Binder mutations against the ribonuclease P protein of Prosthecochloris

A phenylalanine on a target helix sits at the heart of this site, amid aliphatic side chains bordered by arginines and lysines. The target is the protein component of Prosthecochloris ribonuclease P, the enzyme that trims precursor tRNAs. The binder is a 71-residue miniprotein that meets it with an N-terminal loop and two helices. Every structure and every effect on binding here is computed, not measured.

Target sequence: MNQVIRNTLGKNEILRGRKQIAGLFASGKSFRRGILRILYTSVNRRDDDTLQDAAQVLFVVSKRAVPRATRRNRIRRLMREAYRHEKSSAVACARSLARKSGKSLCMALIYTGRTGSALSVDMLRKEINGLLEDVIRNLDAENDQDCRNAESP

Starting binder: SEVEFDMNKDDIKEFLIIMIEYVEEELKRIDRRIKKGKGKKEAKALAKKRKELVKLLREAKKKLRKYEKQQ

Predicted complex (target, then binder):
Amino acid sequence: MNQVIRNTLGKNEILRGRKQIAGLFASGKSFRRGILRILYTSVNRRDDDTLQDAAQVLFVVSKRAVPRATRRNRIRRLMREAYRHEKSSAVACARSLARKSGKSLCMALIYTGRTGSALSVDMLRKEINGLLEDVIRNLDAENDQDCRNAESP
Amino acid sequence: SEVEFDMNKDDIKEFLIIMIEYVEEELKRIDRRIKKGKGKKEAKALAKKRKELVKLLREAKKKLRKYEKQQ
């Protein structure tokens, strides 16, 4: 029941399935905050997919916004670091969703920034936190669940 | 109460372009790893992943062309 959510990011937390990726980009819901967008969707878990985490994420940097590949790789690393620090509530929500409905949460965090502003992990953490809270709020409404324990008394 | 997304044609085209870019970069990473001469198990896994990403790329490009024709 209560696995400790660590600030690491394991292989089973990385979104890899073709059908899940295609569905996410074709029909996922989105939020935008500043220089980041998030796409998300919930999908039925595969019968033999017991090793994948309930929350799966990929990190994408727009080539139009960031033409150089080495810089895109650096931004992806910063986004990954920021996500691993902010993910706990979204992972808990996804695990509740999986237990109650057999669905997994699939996400893409997309950097589309065009500003010359300096990037930092702290700035990205703030933006990602807001986007994940937006996702959690919508998942709670769509699936009639409460992933936050503050009101559950 | 929060607006969660927009689904207009420009946004769908933007997401398709972004997905195509993502998949093209992943294919380049896979091709470089295959060139490094991984073991048989890793080579088989990379080939399978490559095949799936090629399918995804083809589907995304086809859908993007459909939206561009409607413009």
């Amino acid at each position: 029941m209560n696995q400790v959510i660590r600030n690491t990011l394991g292989k089973n937390e990385i979104l890899r399935g073709r059908k899940q990726i295609a569905g996410l980009f074709a029909s996922g819901k989105s939020f935008r905050r500043g220089i980041l967008r998030i796409l998300y969707t919930s999908v039925n878990r595969r019968d033999d997919d017991t090793l994948q985490d309930a929350a799966q994420v990929l990190f994408v940097v727009s080539k139009r916004a960031v033409p150089r590949a080495t810089r895109r790789n650096r931004i992806r690393r910063l986004m990954r670091e920021a996500y691993r620090h902010e993910k706990s509530s979204a992972v808990a929500c996804a695990r509740s969703l999986a237990r109650k409905s057999g669905k997994s949460l699939c996400m893409a965090l997309i950097y589309t920034g065009r500003t010359g502003s300096a990037l930092s992990v702290d700035m990205l953490r703030k933006e990602i936190n807001g986007l994940l809270e937006d996702v959690i709020r919508n998942l709670d409404a769509e699936n009639d669940q409460d992933c936050r324990n503050a009101e559950s008394p | 109460s929060e607006v969660e997304f927009d689904m207009n044609k420009d946004d769908i085209k933007e997401f398709l372009i972004i997905m195509i870019e993502y998949v093209e970069e992943e294919l380049k990473r896979i091709d470089r790893r295959i060139k490094k001469g991984k073991g048989k198990k890793e080579a088989k896994a990379l080939a399978k992943k490559r095949k799936e990403l090629v399918k995804l790329l083809r589907e995304a490009k086809k859908k993007l062309r459909k939206y561009e024709k409607q413009q």

Each mutant is compared with the reference, the best design up to that point.

1. Isoleucine goes in place of Val3, which grazes target Phe31, and proline in place of Glu25, a first-helix residue salt-bridged to target Arg72 and Arg76. Predicted binding is far weaker, and no reliable pose emerges. Proline is the likely cause, since it removes the charge and disrupts helices.

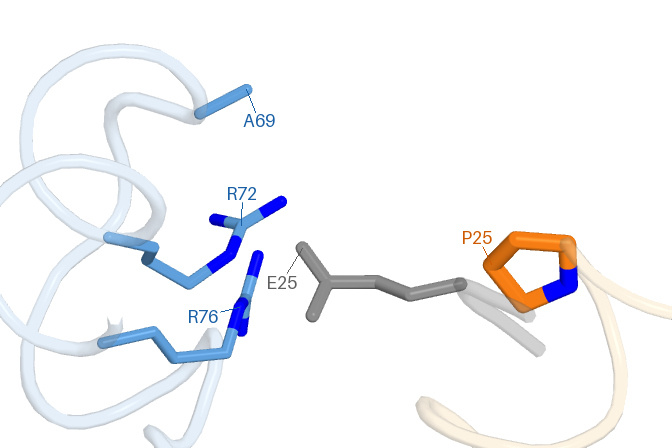
Proline (orange) in place of Glu25 (gray), with target Ala69, Arg72 and Arg76 (blue). Only one of the repeated predictions is pictured each time, with dashes for its possible hydrogen bonds; the text follows the consensus of the predictions, so the two can differ.

2. This mutant has histidine in place of Met19, which lies against target Ile21 and Phe25, and arginine in place of Lys63, which brushes target Ala26 from the second helix. Predicted binding is stronger, and both mutations enter the reference. His19 rests on target Ala22 and Phe25, while Arg63 stays peripheral. Binder Ile18 now reaches target Phe25 and binder Tyr22 reaches target Ile21, suggesting a better-seated first helix.

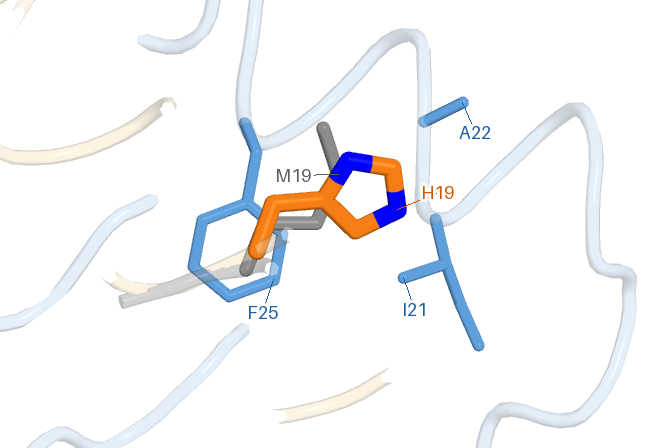
Histidine in place of Met19, with target Ile21, Ala22 and Phe25.

3. Glutamine goes in place of Lys28, near the like charge of target Lys63, and aspartate in place of Leu53, which leans on target Arg18 from the second helix. With stronger predicted binding, this becomes the reference. Asp53 takes over the salt bridge to Arg18 from binder Glu52, and Gln28 has no lasting contact. Either the new pairing or the relief of repulsion could account for the gain.

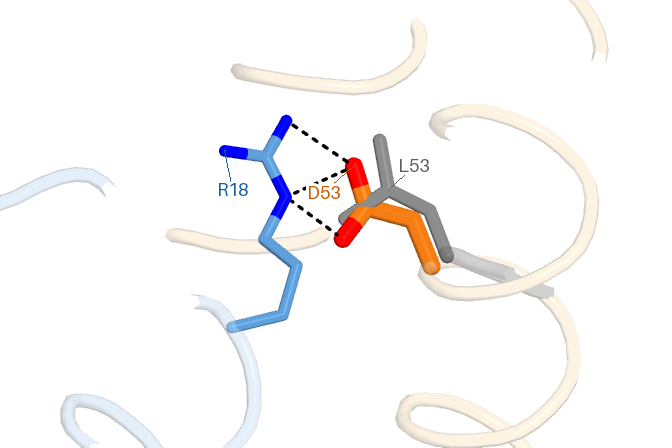
Aspartate in place of Leu53, with target Arg18.

4. The first helix receives tyrosine in place of Ile17, which contacts target Arg64, and glutamate in place of Arg29, which sits near target Arg76. Predicted binding is much weaker. Tyr17 only skims Arg64, Glu29 finds no partner, and binder Ile18 loses target Ile110. The lost packing may outweigh any benefit from removing a repulsion.

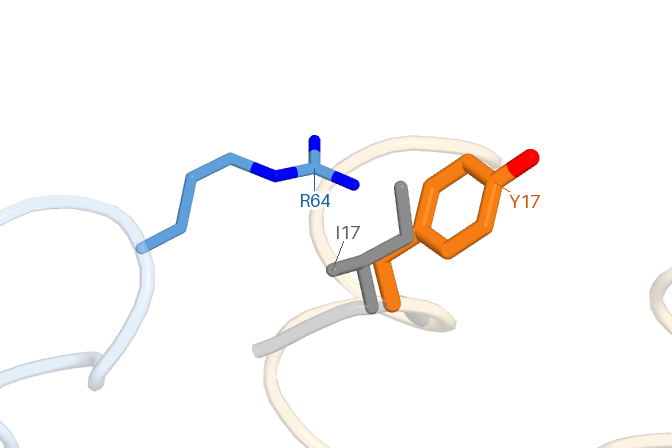
Tyrosine in place of Ile17, with target Arg64.

5. Alanine goes in place of Val3, which lightly touches target Arg32 and Arg33, and isoleucine in place of Glu21, which lies along target Lys63 and hydrogen-bonds to its backbone. The result is weaker predicted binding. Ala3 makes no stable contact, and the new isoleucine meets target Arg64 instead of Lys63. Binder Ile18 again parts from target Ile110, which may contribute.

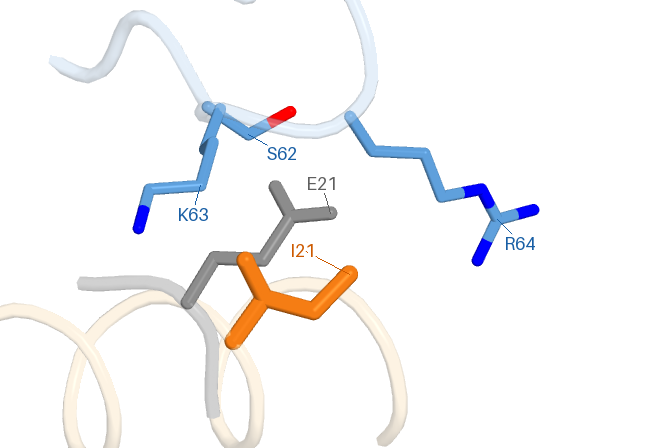
Isoleucine in place of Glu21, with target Ser62, Lys63 and Arg64.

6. The loop takes asparagine in place of Glu2, which grazes target Arg33, and serine in place of Phe5, which grazes target Ser30 and Phe31. Predicted binding is about the same, so the reference stands. Asn2 has no settled partner, and Ser5 forms a backbone-to-backbone hydrogen bond with Ser30 without evident benefit.

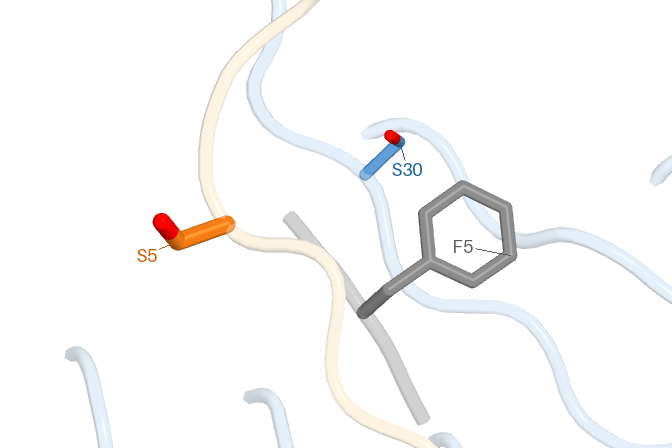
Serine in place of Phe5, with target Ser30 and the old binder overlaid on the new pose.

7. Arginine goes in place of Glu2, beside target Arg33, and aspartate in place of Tyr22, whose ring covers target Ile21 and Leu58. Predicted binding comes out far weaker. The pose shifts, with Arg2 pairing with target Asp134 and Asp22 with target Arg76, while binder Ile18 loses target Phe25 and Ile110. The new salt bridges apparently cannot make up for the lost hydrophobic packing.

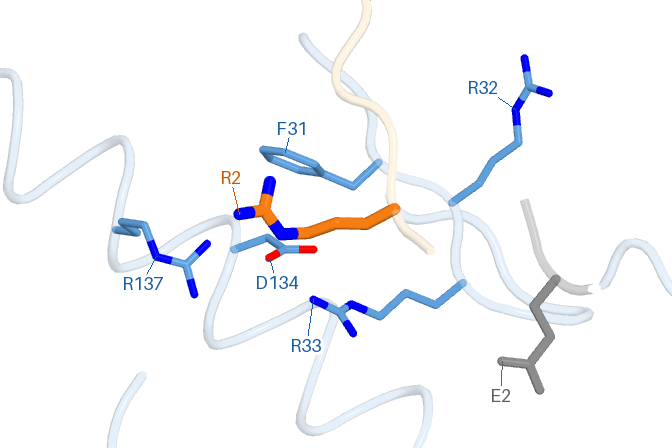
Arginine in place of Glu2, with target Arg33, Asp134 and Arg137 and the old binder overlaid on the new pose.

8. Glutamine in place of Phe5, loosely touching target Ser30 and Phe31, accompanies tryptophan in place of His19, which rests on target Ala22 and Phe25. This pair weakens predicted binding. Gln5 settles against Phe31, and Trp19 keeps both partners and adds target Ile21, so the contacts do not explain the decline.

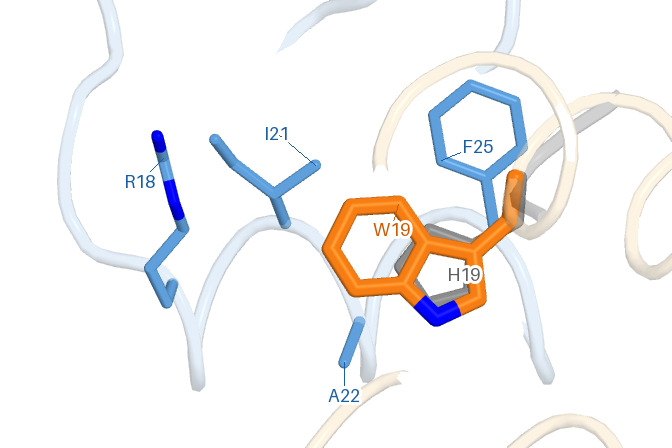
Tryptophan in place of His19, with target Arg18, Ile21, Ala22 and Phe25.

9. Glutamine goes in place of Ile18, which contacts target Phe25 and Ile110, and phenylalanine in place of Tyr22, which contacts target Ile21 and Leu58. Predicted binding is far weaker. Both new side chains keep those neighbours, so the cost may lie in chemistry: a polar amide on a hydrophobic surface, the missing hydroxyl, or both.

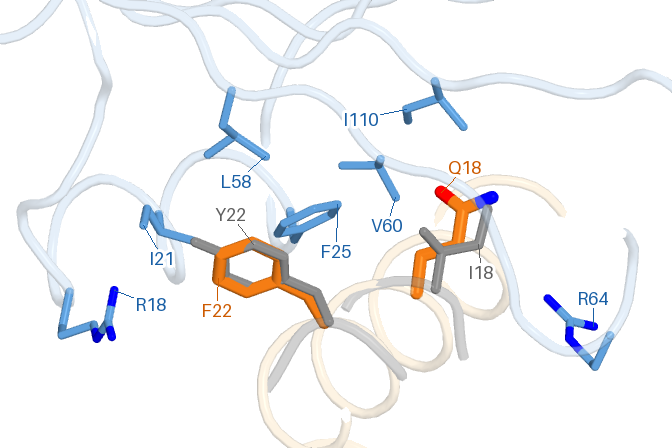
Glutamine in place of Ile18 and phenylalanine in place of Tyr22, with target Ile21, Phe25, Leu58 and Ile110.

10. This mutant carries isoleucine in place of Glu14, in light contact with target Arg37 and Arg64, and valine in place of Ile17, which lies against Arg64. Predicted binding hardly changes, and neither is kept. Ile14 just reaches Arg37 and Val17 just reaches Arg64, suggesting tolerant positions at the interface edge.

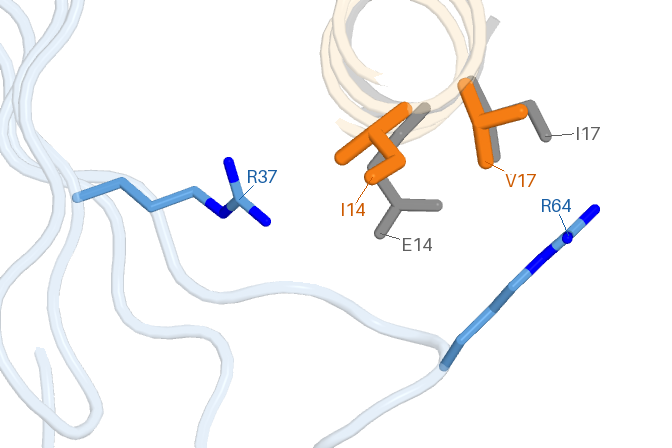
Isoleucine in place of Glu14 and valine in place of Ile17, with target Arg37 and Arg64.

11. Arginine goes in place of Asp11, the salt-bridge partner of target Arg37, and phenylalanine in place of Tyr22, over target Ile21 and Leu58. Predicted binding is weaker. Phe22 keeps its neighbours, but Arg11 puts a positive charge against Arg37, and binder Ile18 loses target Ile110. Repulsion is a plausible cause, though the phenylalanine shared with mutant 9 may also matter.

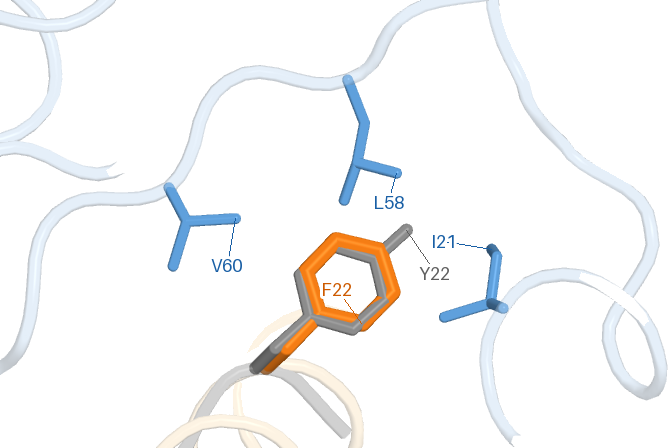
Phenylalanine in place of Tyr22, with target Ile21, Leu58 and Val60.

12. Glycine goes in place of both Phe5, which skims target Ser30 and Phe31, and Lys49, which skims target Arg18 from the second helix. Predicted binding strengthens, making this the reference. Gly5 forms a backbone hydrogen bond with Ser30, binder Met7 settles on target Ser27 and Gly28, and binder Glu52 regains its bridge to Arg18, while Gly49 stays marginal. Serine made the same hydrogen bond without a gain, so loop flexibility or the removal of a positive charge near Arg18 seems a likelier reason.

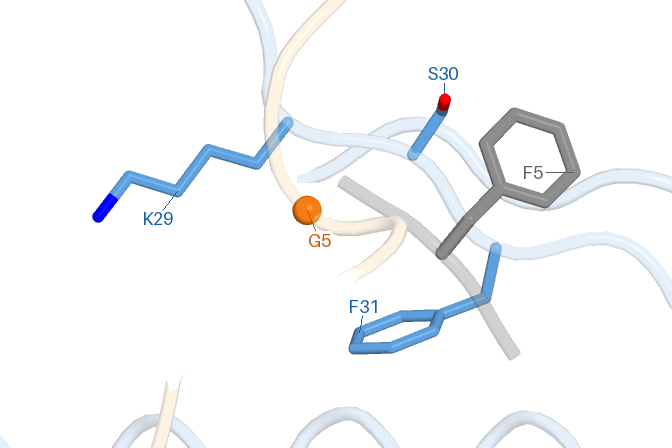
Glycine in place of Phe5, with target Lys29, Ser30 and Phe31 and the old binder overlaid on the new pose.

13. Glycine in place of Glu4, which brushes target Ser30 and Phe31, comes with glutamate in place of Ile17, now only grazing target Arg64. Predicted binding stays level, and the reference holds. Gly4 keeps the light contacts and Glu17 bridges to Arg64, a pairing perhaps too exposed to water to add much.

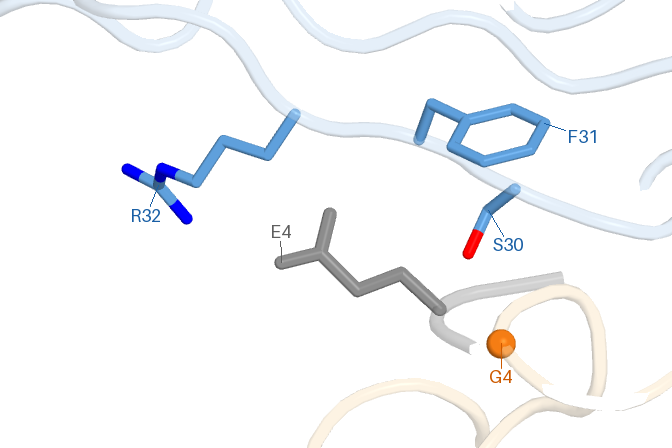
Glycine in place of Glu4, with target Ser30, Phe31 and Arg32.

14. Glutamine goes in place of Met7, which lies on target Ser27 and Gly28, and tyrosine in place of Leu56, which meets target Arg18 from the second helix. Predicted binding is similar, and neither is adopted. Gln7 loses the loop contacts while Tyr56 spreads across target Arg18, Lys19 and Ala22, so the effects may cancel or both be small.

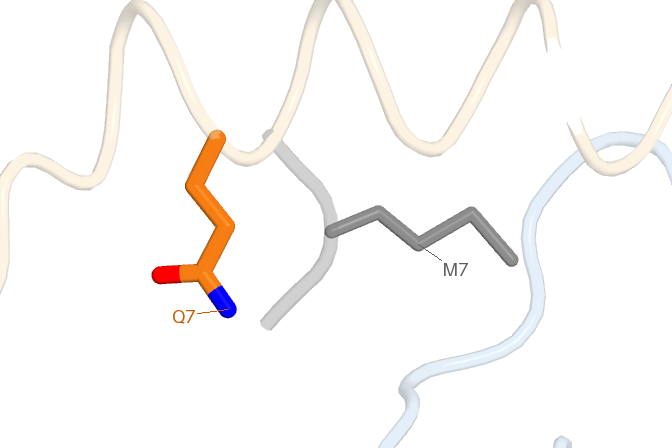
Glutamine in place of Met7, with the old binder overlaid on the new pose and no target residue near enough to draw.

15. The loop takes asparagine in place of Glu2, now without a stable partner, and glycine in place of Glu4, beside target Ser30 and Phe31. There is no real change in predicted binding, so the reference stays. Gly4 remains in light contact, and Asn2 touches Phe31 and hydrogen-bonds to target Asp134, suggesting that contacts at this tip count for little.

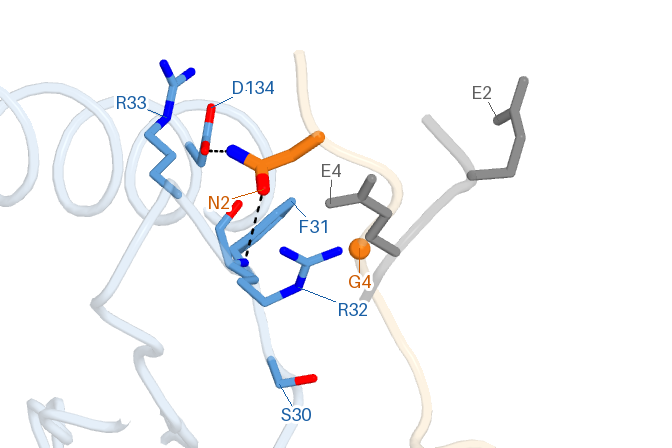
Asparagine in place of Glu2 and glycine in place of Glu4, with target Ser30, Phe31 and Asp134 and the old binder overlaid on the new pose.

16. Glycine in place of Glu4, near target Ser30 and Phe31, is paired with glutamine in place of Met7, on target Ser27 and Gly28. Predicted binding is about equal to that of the reference, which is retained. Gly4 keeps its slight contacts, and Gln7 hydrogen-bonds to the backbone of target Phe25 and Gly28, possibly an even trade for methionine's packing.

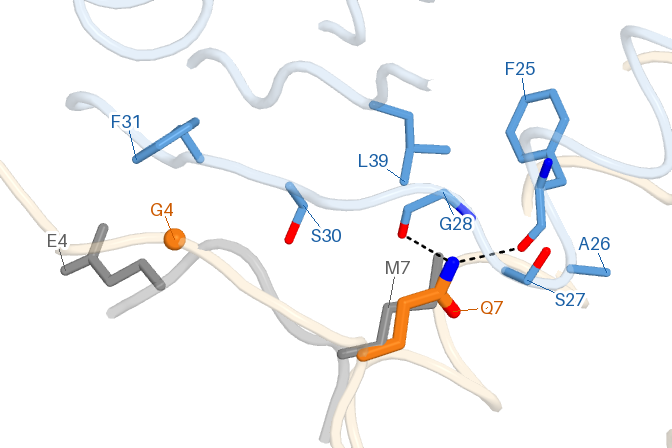
Glutamine in place of Met7 and glycine in place of Glu4, with target Phe25, Ser27, Gly28, Ser30 and Phe31.

17. Arginine goes in place of Phe15, nestled among target Ser30, Arg37, Leu39 and Ile110, and methionine in place of Glu21, hydrogen-bonded to target Lys63. Predicted binding is essentially unchanged, and neither is kept. Arg15 lies on target Phe25 and bonds to the backbone of target Gly28, despite the nearby charge of Arg37. Met21 meets target Arg64, and binder Glu14 pairs with target Arg32. These contacts may offset the losses, which include binder Met7's packing.

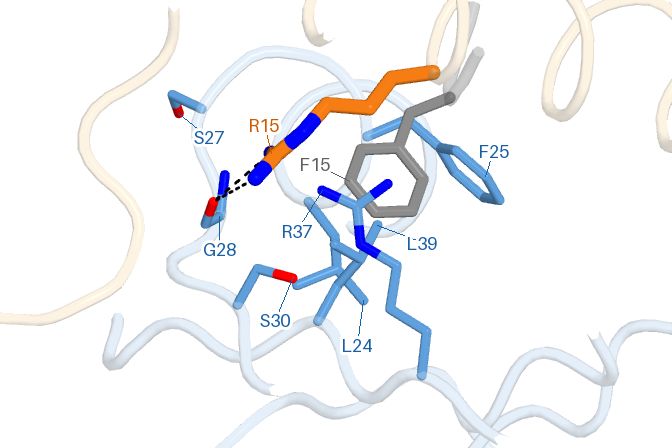
Arginine in place of Phe15, with target Phe25, Gly28, Ser30, Arg37 and Leu39.

The best design is mutant 12, with far stronger predicted binding than the start. It carries Gly5, His19, Gln28, Gly49, Asp53 and Arg63. These arrive in pairs, so none can be credited alone.

Final binder: SEVEGDMNKDDIKEFLIIHIEYVEEELQRIDRRIKKGKGKKEAKALAKGRKEDVKLLREAKKRLRKYEKQQ

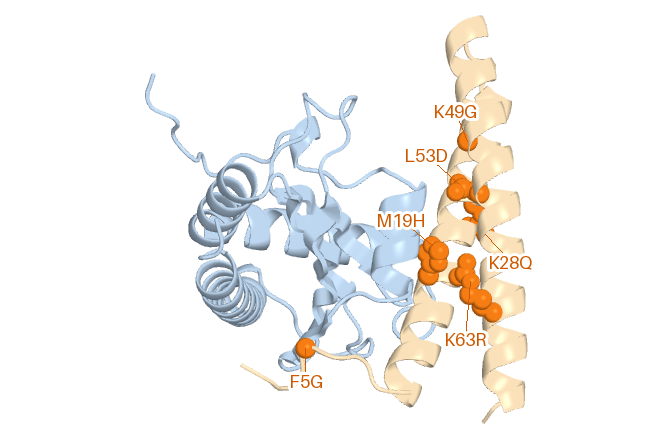
The final complex, with the target pale blue, the binder pale orange and side chains that differ from the start as orange spheres.

The predictions favor a first helix that covers the target's hydrophobic patch: aliphatic Ile18 on target Phe25 and Ile110, Tyr22 on target Ile21 and Leu58, and a modest ring, His19, on target Ala22 and Phe25. Binder Phe15 fills the space beside target Leu39, though arginine is tolerated there alongside Met21.

Around that patch they favor acidic side chains, with binder Asp11 facing target Arg37, Glu25 facing target Arg72 and Arg76, and Glu52 and Asp53 facing target Arg18. Uncharged residues at binder positions 28 and 49 and glycine at 5 also accompany gains, while positions 2, 4, 7, 14 and 17 accept some variation.

The binder changes to avoid, each seen only with a second mutation, are proline in the first helix, a polar residue at 18, replacement of Tyr22, a positive charge at 11, and large aromatics at 17 or 19. Every mutant that separates binder Ile18 from target Ile110 has weaker predicted binding.